# A helical minibinder against a phage tail protein

A tyrosine, set on a strand among leucine and valine side chains, is the landmark of this site on a bacterial phage tail protein. The binder is a 68-residue miniprotein that lays two helices across these strands and their neighbouring loops.

Target sequence: MSMNGSNLLILANVGTPETPAYQVVGCQRGATIDEQTAEIDASCKSSRNKRVLPGRYSSSISLDGLYVPDDAAFQALRDANRNGELVLIAREEFGEVLETANCLVTAMPQAFPDQDVATISVSLTVDDGWTVVGS

Starting binder: SKAAKRRFRIVLLKGIKESLKKFRRLLEKARRNEGKPGGKELVKMVEENVEIIERFISLLENILRASQ

Modelled complex:
């Protein structure tokens, strides 16, 4: 597994909201951003065809990788998860996509391999959508 | 605005460089353990991530240089 399909970096704010400082979360083996819009059924009983309206937008992040010593970004996620607080996340995709979002850490399962390098896995839900930097 | 994007990229670049230092320390650790089961695969994965981060740094530096 690698980050190549995702030419995508996920960074977490280790600073304040007013003076953010973004660092990469772990040695990211893979990161996926999911985005979807729910359907609202607007079908009429007199019509055979389904009609739809756009419902709520949602987005989530799934991240796996290796624990990096002194990883301030990982610690910020762990702290946010334990305190039930949102964390500011940045996504960078080859300079093309530059967005931020406040995210809830929904899961941080940890795997401790036998001795040498721990793995990390983080699931996040985007609160109130992504913001394009400089729009 | 272009100014906001530039300020954000400067912050981002600083943080990514800090992460690179940590990735390099991880790579050294992985290399010391290369002989263990799965060690070569781990080294390769960390090396690939270091290369990706270095590429992001170069990209951001080029963008910032071109913008002033």
């Amino acid at each position: 597994m690698s980050m190549n399909g995702s030419n995508l970096l996920i960074l977490a704010n280790v600073g304040t909201p007013e003076t953010p400082a973004y660092q990469v979360v772990g040695c990211q083996r893979g990161a996926t951003i999911d985005e979807q819009t729910a359907e609202i059924d607007a079908s009429c009983k007199s019509s055979r065809n389904k009609r739809v309206l756009p419902g709520r937008y949602s987005s989530s992040i799934s991240l796996d990788g290796l624990y990096v010593p002194d990883d301030a970004a990982f610690q910020a996620l762990r702290d946010a998860n334990r305190n039930g607080e949102l964390v500011l996340i940045a996504r960078e995709e080859f300079g093309e996509v530059l967005e931020t979002a406040n995210c809830l850490v929904t899961a941080m399962p940890q795997a401790f391999p036998d001795q040498d390098v721990a793995t990390i896995s983080v699931s996040l839900t985007v609160d109130d959508g992504w913001t394009v930097v400089g729009s | 605005s272009k100014a906001a994007k530039r300020r954000f990229r400067i912050v981002l670049l600083k943080g990514i460089k800090e992460s690179l230092k940590k990735f390099r320390r991880l790579l050294e650790k992985a290399r010391r353990n290369e002989g263990k089961p799965g060690g070569k695969e781990l080294v390769k994965m960390v090396e690939e991530n270091v290369e990706i981060i270095e590429r992001f740094i170069s990209l951001l530096e080029n963008i910032l240089r071109a913008s002033q």

All structures and effects described here come from computation, not from experiment. Each variant is made from, and compared with, the best design so far, called the reference.

## Helix 1 and the connecting loop

Under F8S, predicted binding to the target is far worse. The binder's Phe8, early in helix 1, rests against target Tyr22, Leu98, Thr100 and Val133. With serine there, the binder cannot be placed reliably, probably because a small polar side chain leaves this largely hydrophobic patch uncovered.

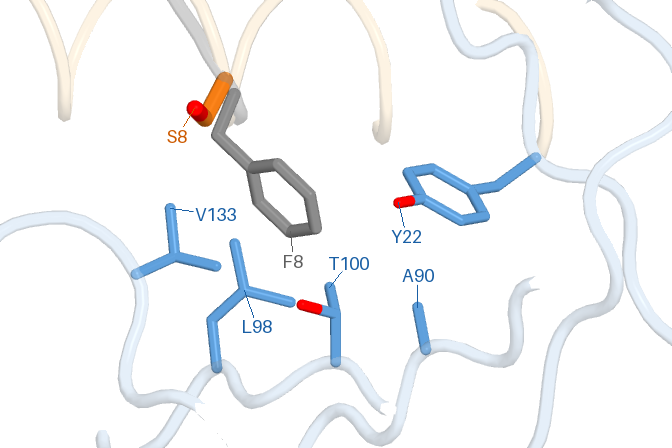
F8S beside target Tyr22, Leu98, Thr100 and Val133, with the old side chain in gray, the new one in orange and target residues in blue. These views use one predicted model apiece and draw its polar contacts as dashes; the text follows the consensus of the predictions, so the two can differ.

The sequence containing L12F and K36Q is predicted to bind more loosely. In helix 1, Phe12 keeps the leucine's contacts with target Leu11, Tyr22 and Glu92 and adds Ala90. In the binder's loop, Gln36 gives up the salt bridge to target Asp116, which pairs with binder Lys29 instead. Contacts with target Gly134 and Val117 also disappear. Either the bulkier ring or the missing charge could be responsible.

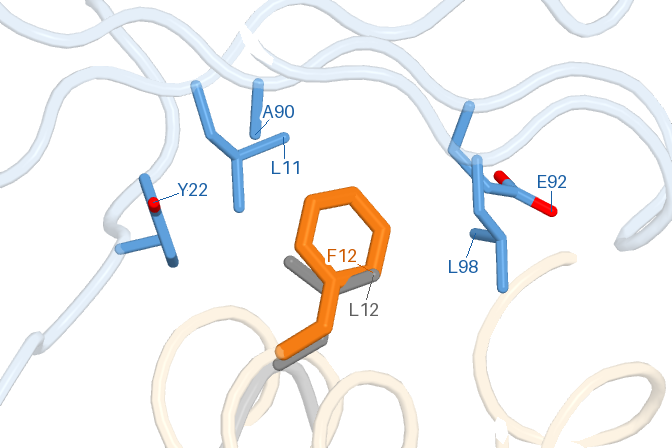
L12F among target Leu11, Tyr22, Ala90 and Glu92.

Modelled binding after R25Q and L26M is about the same. Binder Arg25, late in helix 1, only grazes target Pro69 and Asp70, so glutamine has little to lose. Binder Met26 stays on target Leu66 and Pro69 while trading Val117 for Val68, apparently an even hydrophobic exchange. The starting design remains the reference.

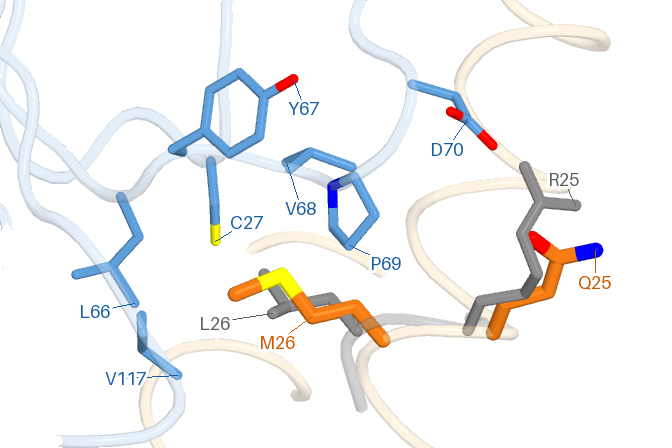
R25Q and L26M near target Leu66, Val68, Pro69, Asp70 and Val117.

The K36R variant is expected to bind about as well as the reference. Arginine reaches from the binder's loop to make the same salt bridge with target Asp116 as lysine does. Either positive side chain seems to serve, and the replacement is not kept.

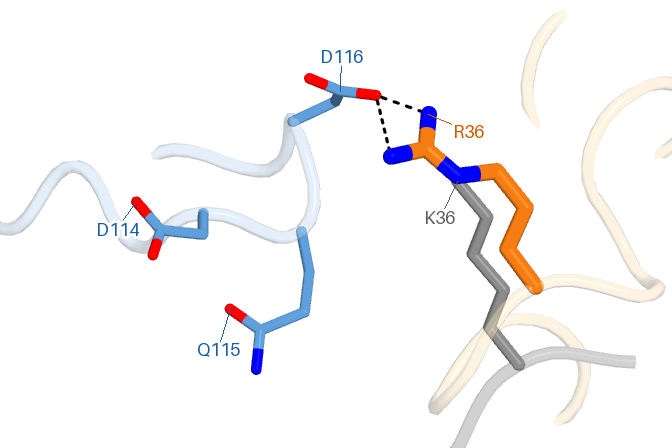
K36R facing target Asp114, Gln115 and Asp116.

## Around the target's Cys27

Next is N49M, and predicted affinity improves. Binder Asn49, in helix 2, lies against target Cys27, and methionine holds that contact while extending to Gln28. A longer, less polar side chain plausibly covers this strand better and costs less to take out of water. This variant becomes the reference.

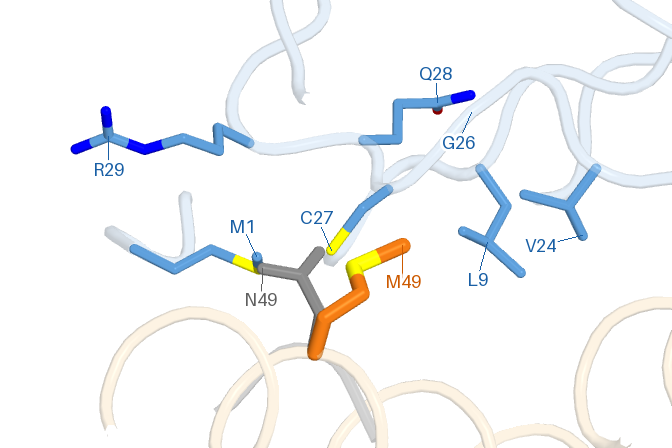
N49M alongside target Gly26, Cys27, Gln28 and Arg29.

Set against the new reference, the F23Q variant ranks far lower for computed binding. Binder Phe23 projects from helix 1 onto target Val24, Gly26, Cys27 and Val68, and glutamine leaves no trustworthy model of the complex. The target's glycine likely lets a flat ring lie close between the nonpolar side chains, a space that a flexible amide would fill poorly.

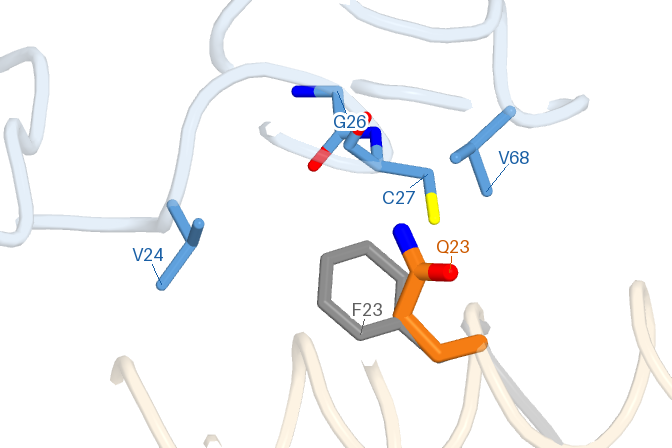
F23Q, overlaid on the earlier design's pose, with target Val24, Gly26, Cys27 and Val68.

## The target's Tyr22 patch and Phe94 loop

Under F8I, binding is predicted to be worse. Isoleucine still meets target Tyr22, Leu98 and Val133 but misses Thr100. It preserves the hydrophobic character of binder Phe8, though its shorter, branched shape may fit the patch less comfortably.

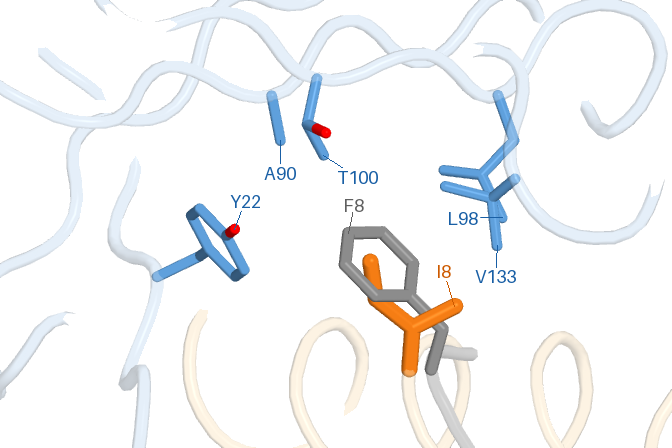
F8I against target Tyr22, Leu98, Thr100 and Val133.

The sequence containing L59K and S67E binds more tightly in the model. In helix 2, Lys59 keeps the leucine's contact with target Phe94 and adds a salt bridge to Glu96. Lysine suits such a spot, offering a hydrocarbon stem to the ring and a charged tip to the acid. Binder position 67 makes no lasting contact before or after.

Elsewhere, binder Ile52 and Phe56 gain target Ser6 and binder Ile63 meets target Gly95, while binder Lys5 eases off target Val133. The salt bridge is an attractive explanation, but the two replacements are not tested apart. Both are carried forward alongside Met49.

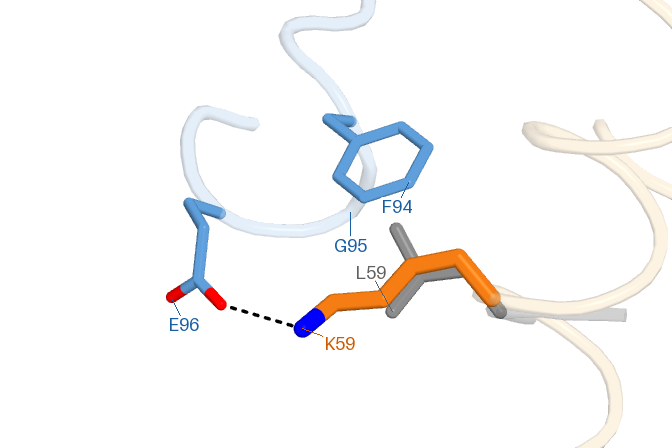
L59K next to target Phe94, Gly95 and Glu96.

## The N-terminal half of helix 1

Predicted binding after G15Q is far weaker. Binder Gly15 only brushes target Tyr22 and Gln23. Glutamine hydrogen-bonds to the backbone of the first and leans on the second, but the whole binder shifts. New contacts form with target Val133, Glu92 and Asn7, while binder Leu12 loses target Tyr22, binder Ile16 loses target Leu11, and binder Ser19 loses its hydrogen bond to the target's Val24 backbone. The glycine appears to permit a close approach that the added contacts cannot make up for.

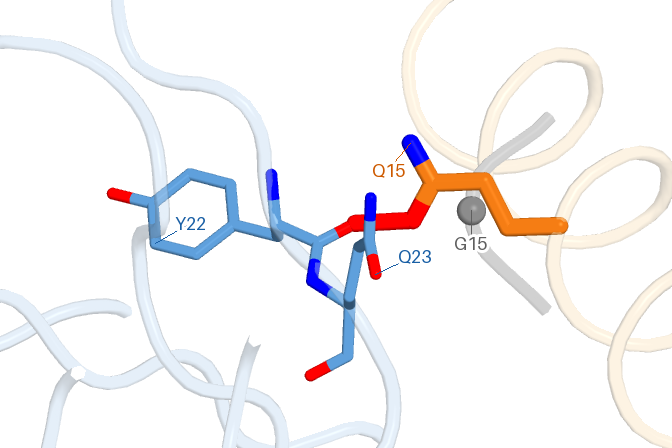
G15Q opposite target Tyr22 and Gln23.

The variant with K5L and M45V is predicted to bind far worse. In the reference, binder Lys5 skims target Leu98, Val133 and Gly134, while Met45 in helix 2 rests on target Arg29 and Leu66. No dependable placement emerges for the variant. Valine is shorter than methionine and less favorable in a helix, which could matter, but its effect cannot be separated from the loss of the lysine.

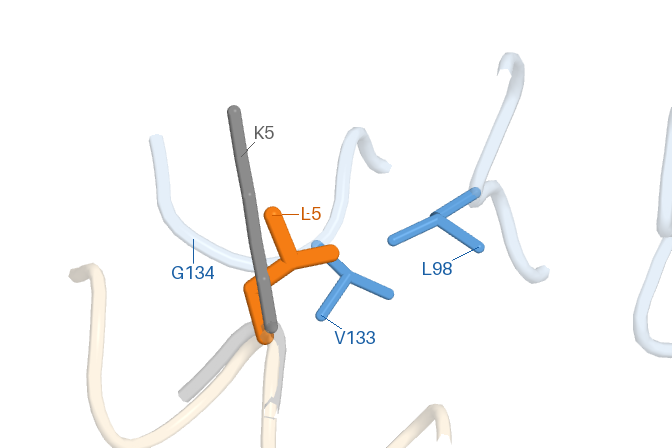
K5L, overlaid on the earlier design's pose, near target Leu98, Val133 and Gly134.

Next come S1N and R9T, and computed affinity worsens sharply. Binder Ser1 makes a backbone-to-backbone hydrogen bond with target Gly134, and binder Arg9 lies on target Leu98 while hydrogen-bonding to the Gly95 backbone. The variant has no convincing bound arrangement. Asparagine could in principle keep a backbone bond, whereas threonine lacks arginine's reach, so R9T is the likelier cause, though unproven.

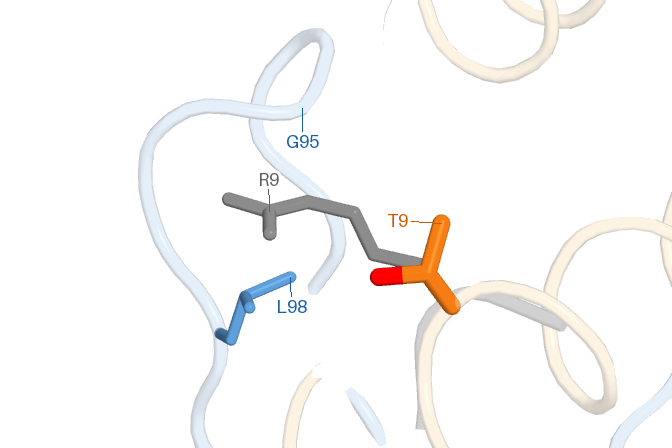
R9T, overlaid on the earlier design's pose, with target Gly95 and Leu98.

Compared with the reference, the F8M variant ranks about equally for predicted binding. Methionine retains target Tyr22 and Val133 but not Leu98 or Thr100, and binder Lys5 regains target Val133. Isoleucine keeps more of the patch yet fares worse, so the contacts alone do not explain this. Methionine's flexibility may help it fit. Phe8 stays in the reference.

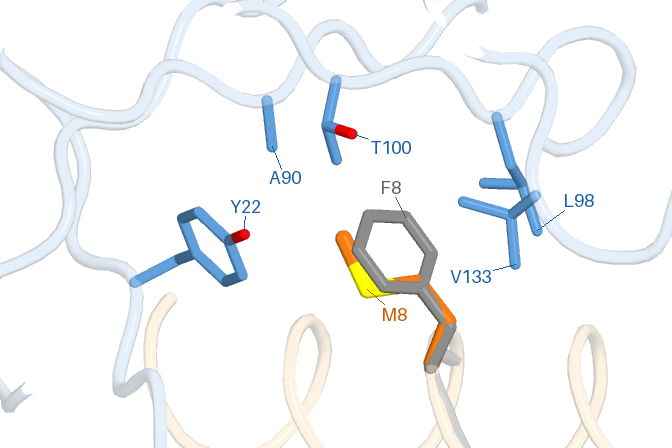
F8M beside target Tyr22, Leu98, Thr100 and Val133.

Under F8N and S19Y, modelled binding is far worse. The binder no longer settles reliably on the target. Asparagine puts a small polar group on the target's Tyr22 patch, much as serine does. Tyrosine brings a large ring where binder Ser19 nestles against target Val24 and hydrogen-bonds to its backbone. Either change might be enough.

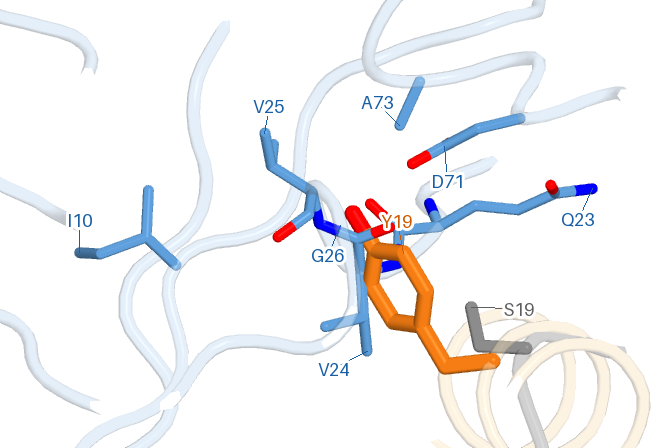
S19Y, overlaid on the earlier design's pose, near target Gln23, Val24, Gly26 and Asp71.

## The strands beneath both helices

The sequence containing I16L and K59L is expected to bind far more loosely. Binder Ile16 spans target Leu9 and Leu11, whereas leucine reaches only Leu11. Binder Leu59 still touches target Phe94 but cannot pair with Glu96, and contacts with target Cys27, Arg29 and Ser6 also lapse. Poorer hydrophobic packing and the lost salt bridge may both contribute.

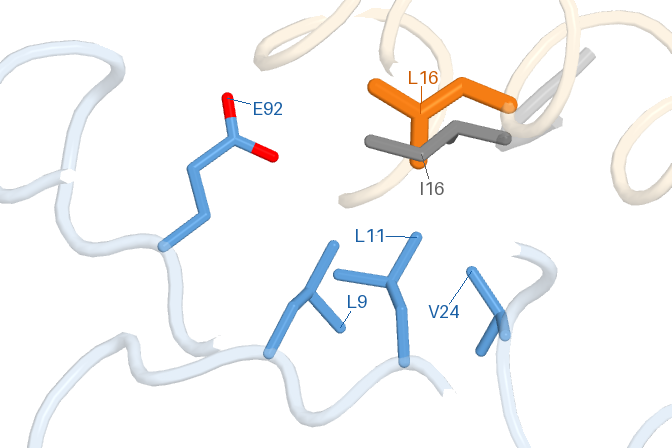
I16L over target Leu9, Leu11, Val24 and Glu92.

Binding after M49F is predicted to be stronger. In the current reference, binder Met49 touches target Cys27, Gln28 and Arg29, and phenylalanine keeps the first two. Binder Lys22 exchanges its hydrogen bonds to target Gln23 and the Asp70 backbone for one to the Val24 backbone, plus packing and a salt bridge with Asp71. Binder Leu26 leaves target Cys27. The gain may come from a rigid ring seating on the strand, from the repositioned lysine, or both. Phe49 enters the reference.

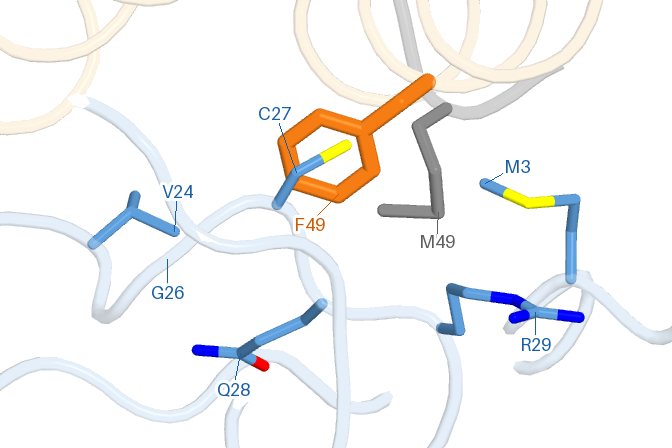
M49F alongside target Gly26, Cys27, Gln28 and Arg29.

The G15A variant is computed to bind worse. The new methyl group presses on target Tyr22, which glycine scarcely meets, but binder Val11 loses that ring and binder Ile16 slips from target Leu11 to Val24. Binder Lys22 returns from the target's Val24 backbone to Gln23, and binder Lys5 gains target Leu98. Even a methyl group seems to disturb the seating of helix 1, though less than glutamine does, and glycine is retained.

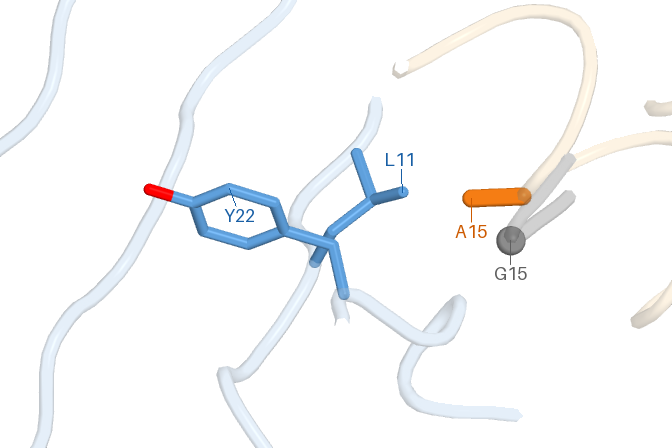
G15A near target Leu11 and Tyr22.

## The interface as a whole

The best design carries N49F, L59K and S67E, and its predicted binding is far better than the starting design's, with a confidently modelled interface.

Final binder: SKAAKRRFRIVLLKGIKESLKKFRRLLEKARRNEGKPGGKELVKMVEEFVEIIERFISKLENILRAEQ

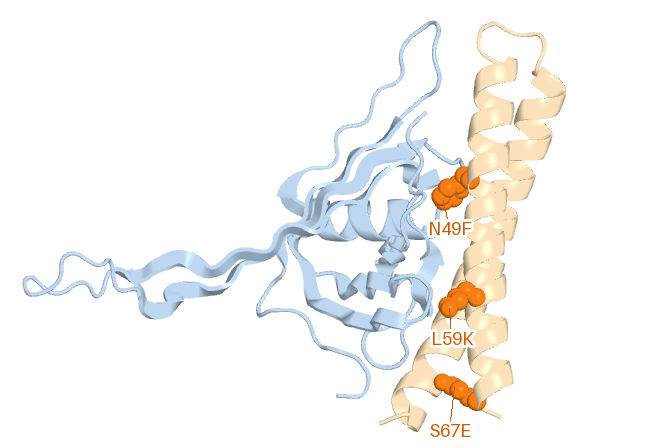
The final complex, with the target in pale blue, the binder in pale orange and the side chains changed by N49F, L59K and S67E as orange spheres.

The predictions favor a closely seated helix 1 with a hydrophobic face. Binder position 8 needs a large nonpolar side chain, phenylalanine or methionine, on the target's Tyr22 patch, and position 23 favors phenylalanine over target Gly26. Between them, glycine is preferred at 15. Binder Arg9, Leu12, Ile16 and Ser19 are worth keeping, as is Met45 in helix 2, although the evidence for each comes only from paired replacements.

On helix 2, the models favor a large hydrophobic residue at 49 against target Cys27 and Gln28, with phenylalanine ahead of methionine and asparagine last. Lysine at 59, beside target Phe94 and Glu96, is in the better design in both paired comparisons, and loop position 36 accepts lysine or arginine. The things to avoid are polar side chains at binder positions 8 and 23, isoleucine at 8, and added bulk at 15, even when it brings new contacts.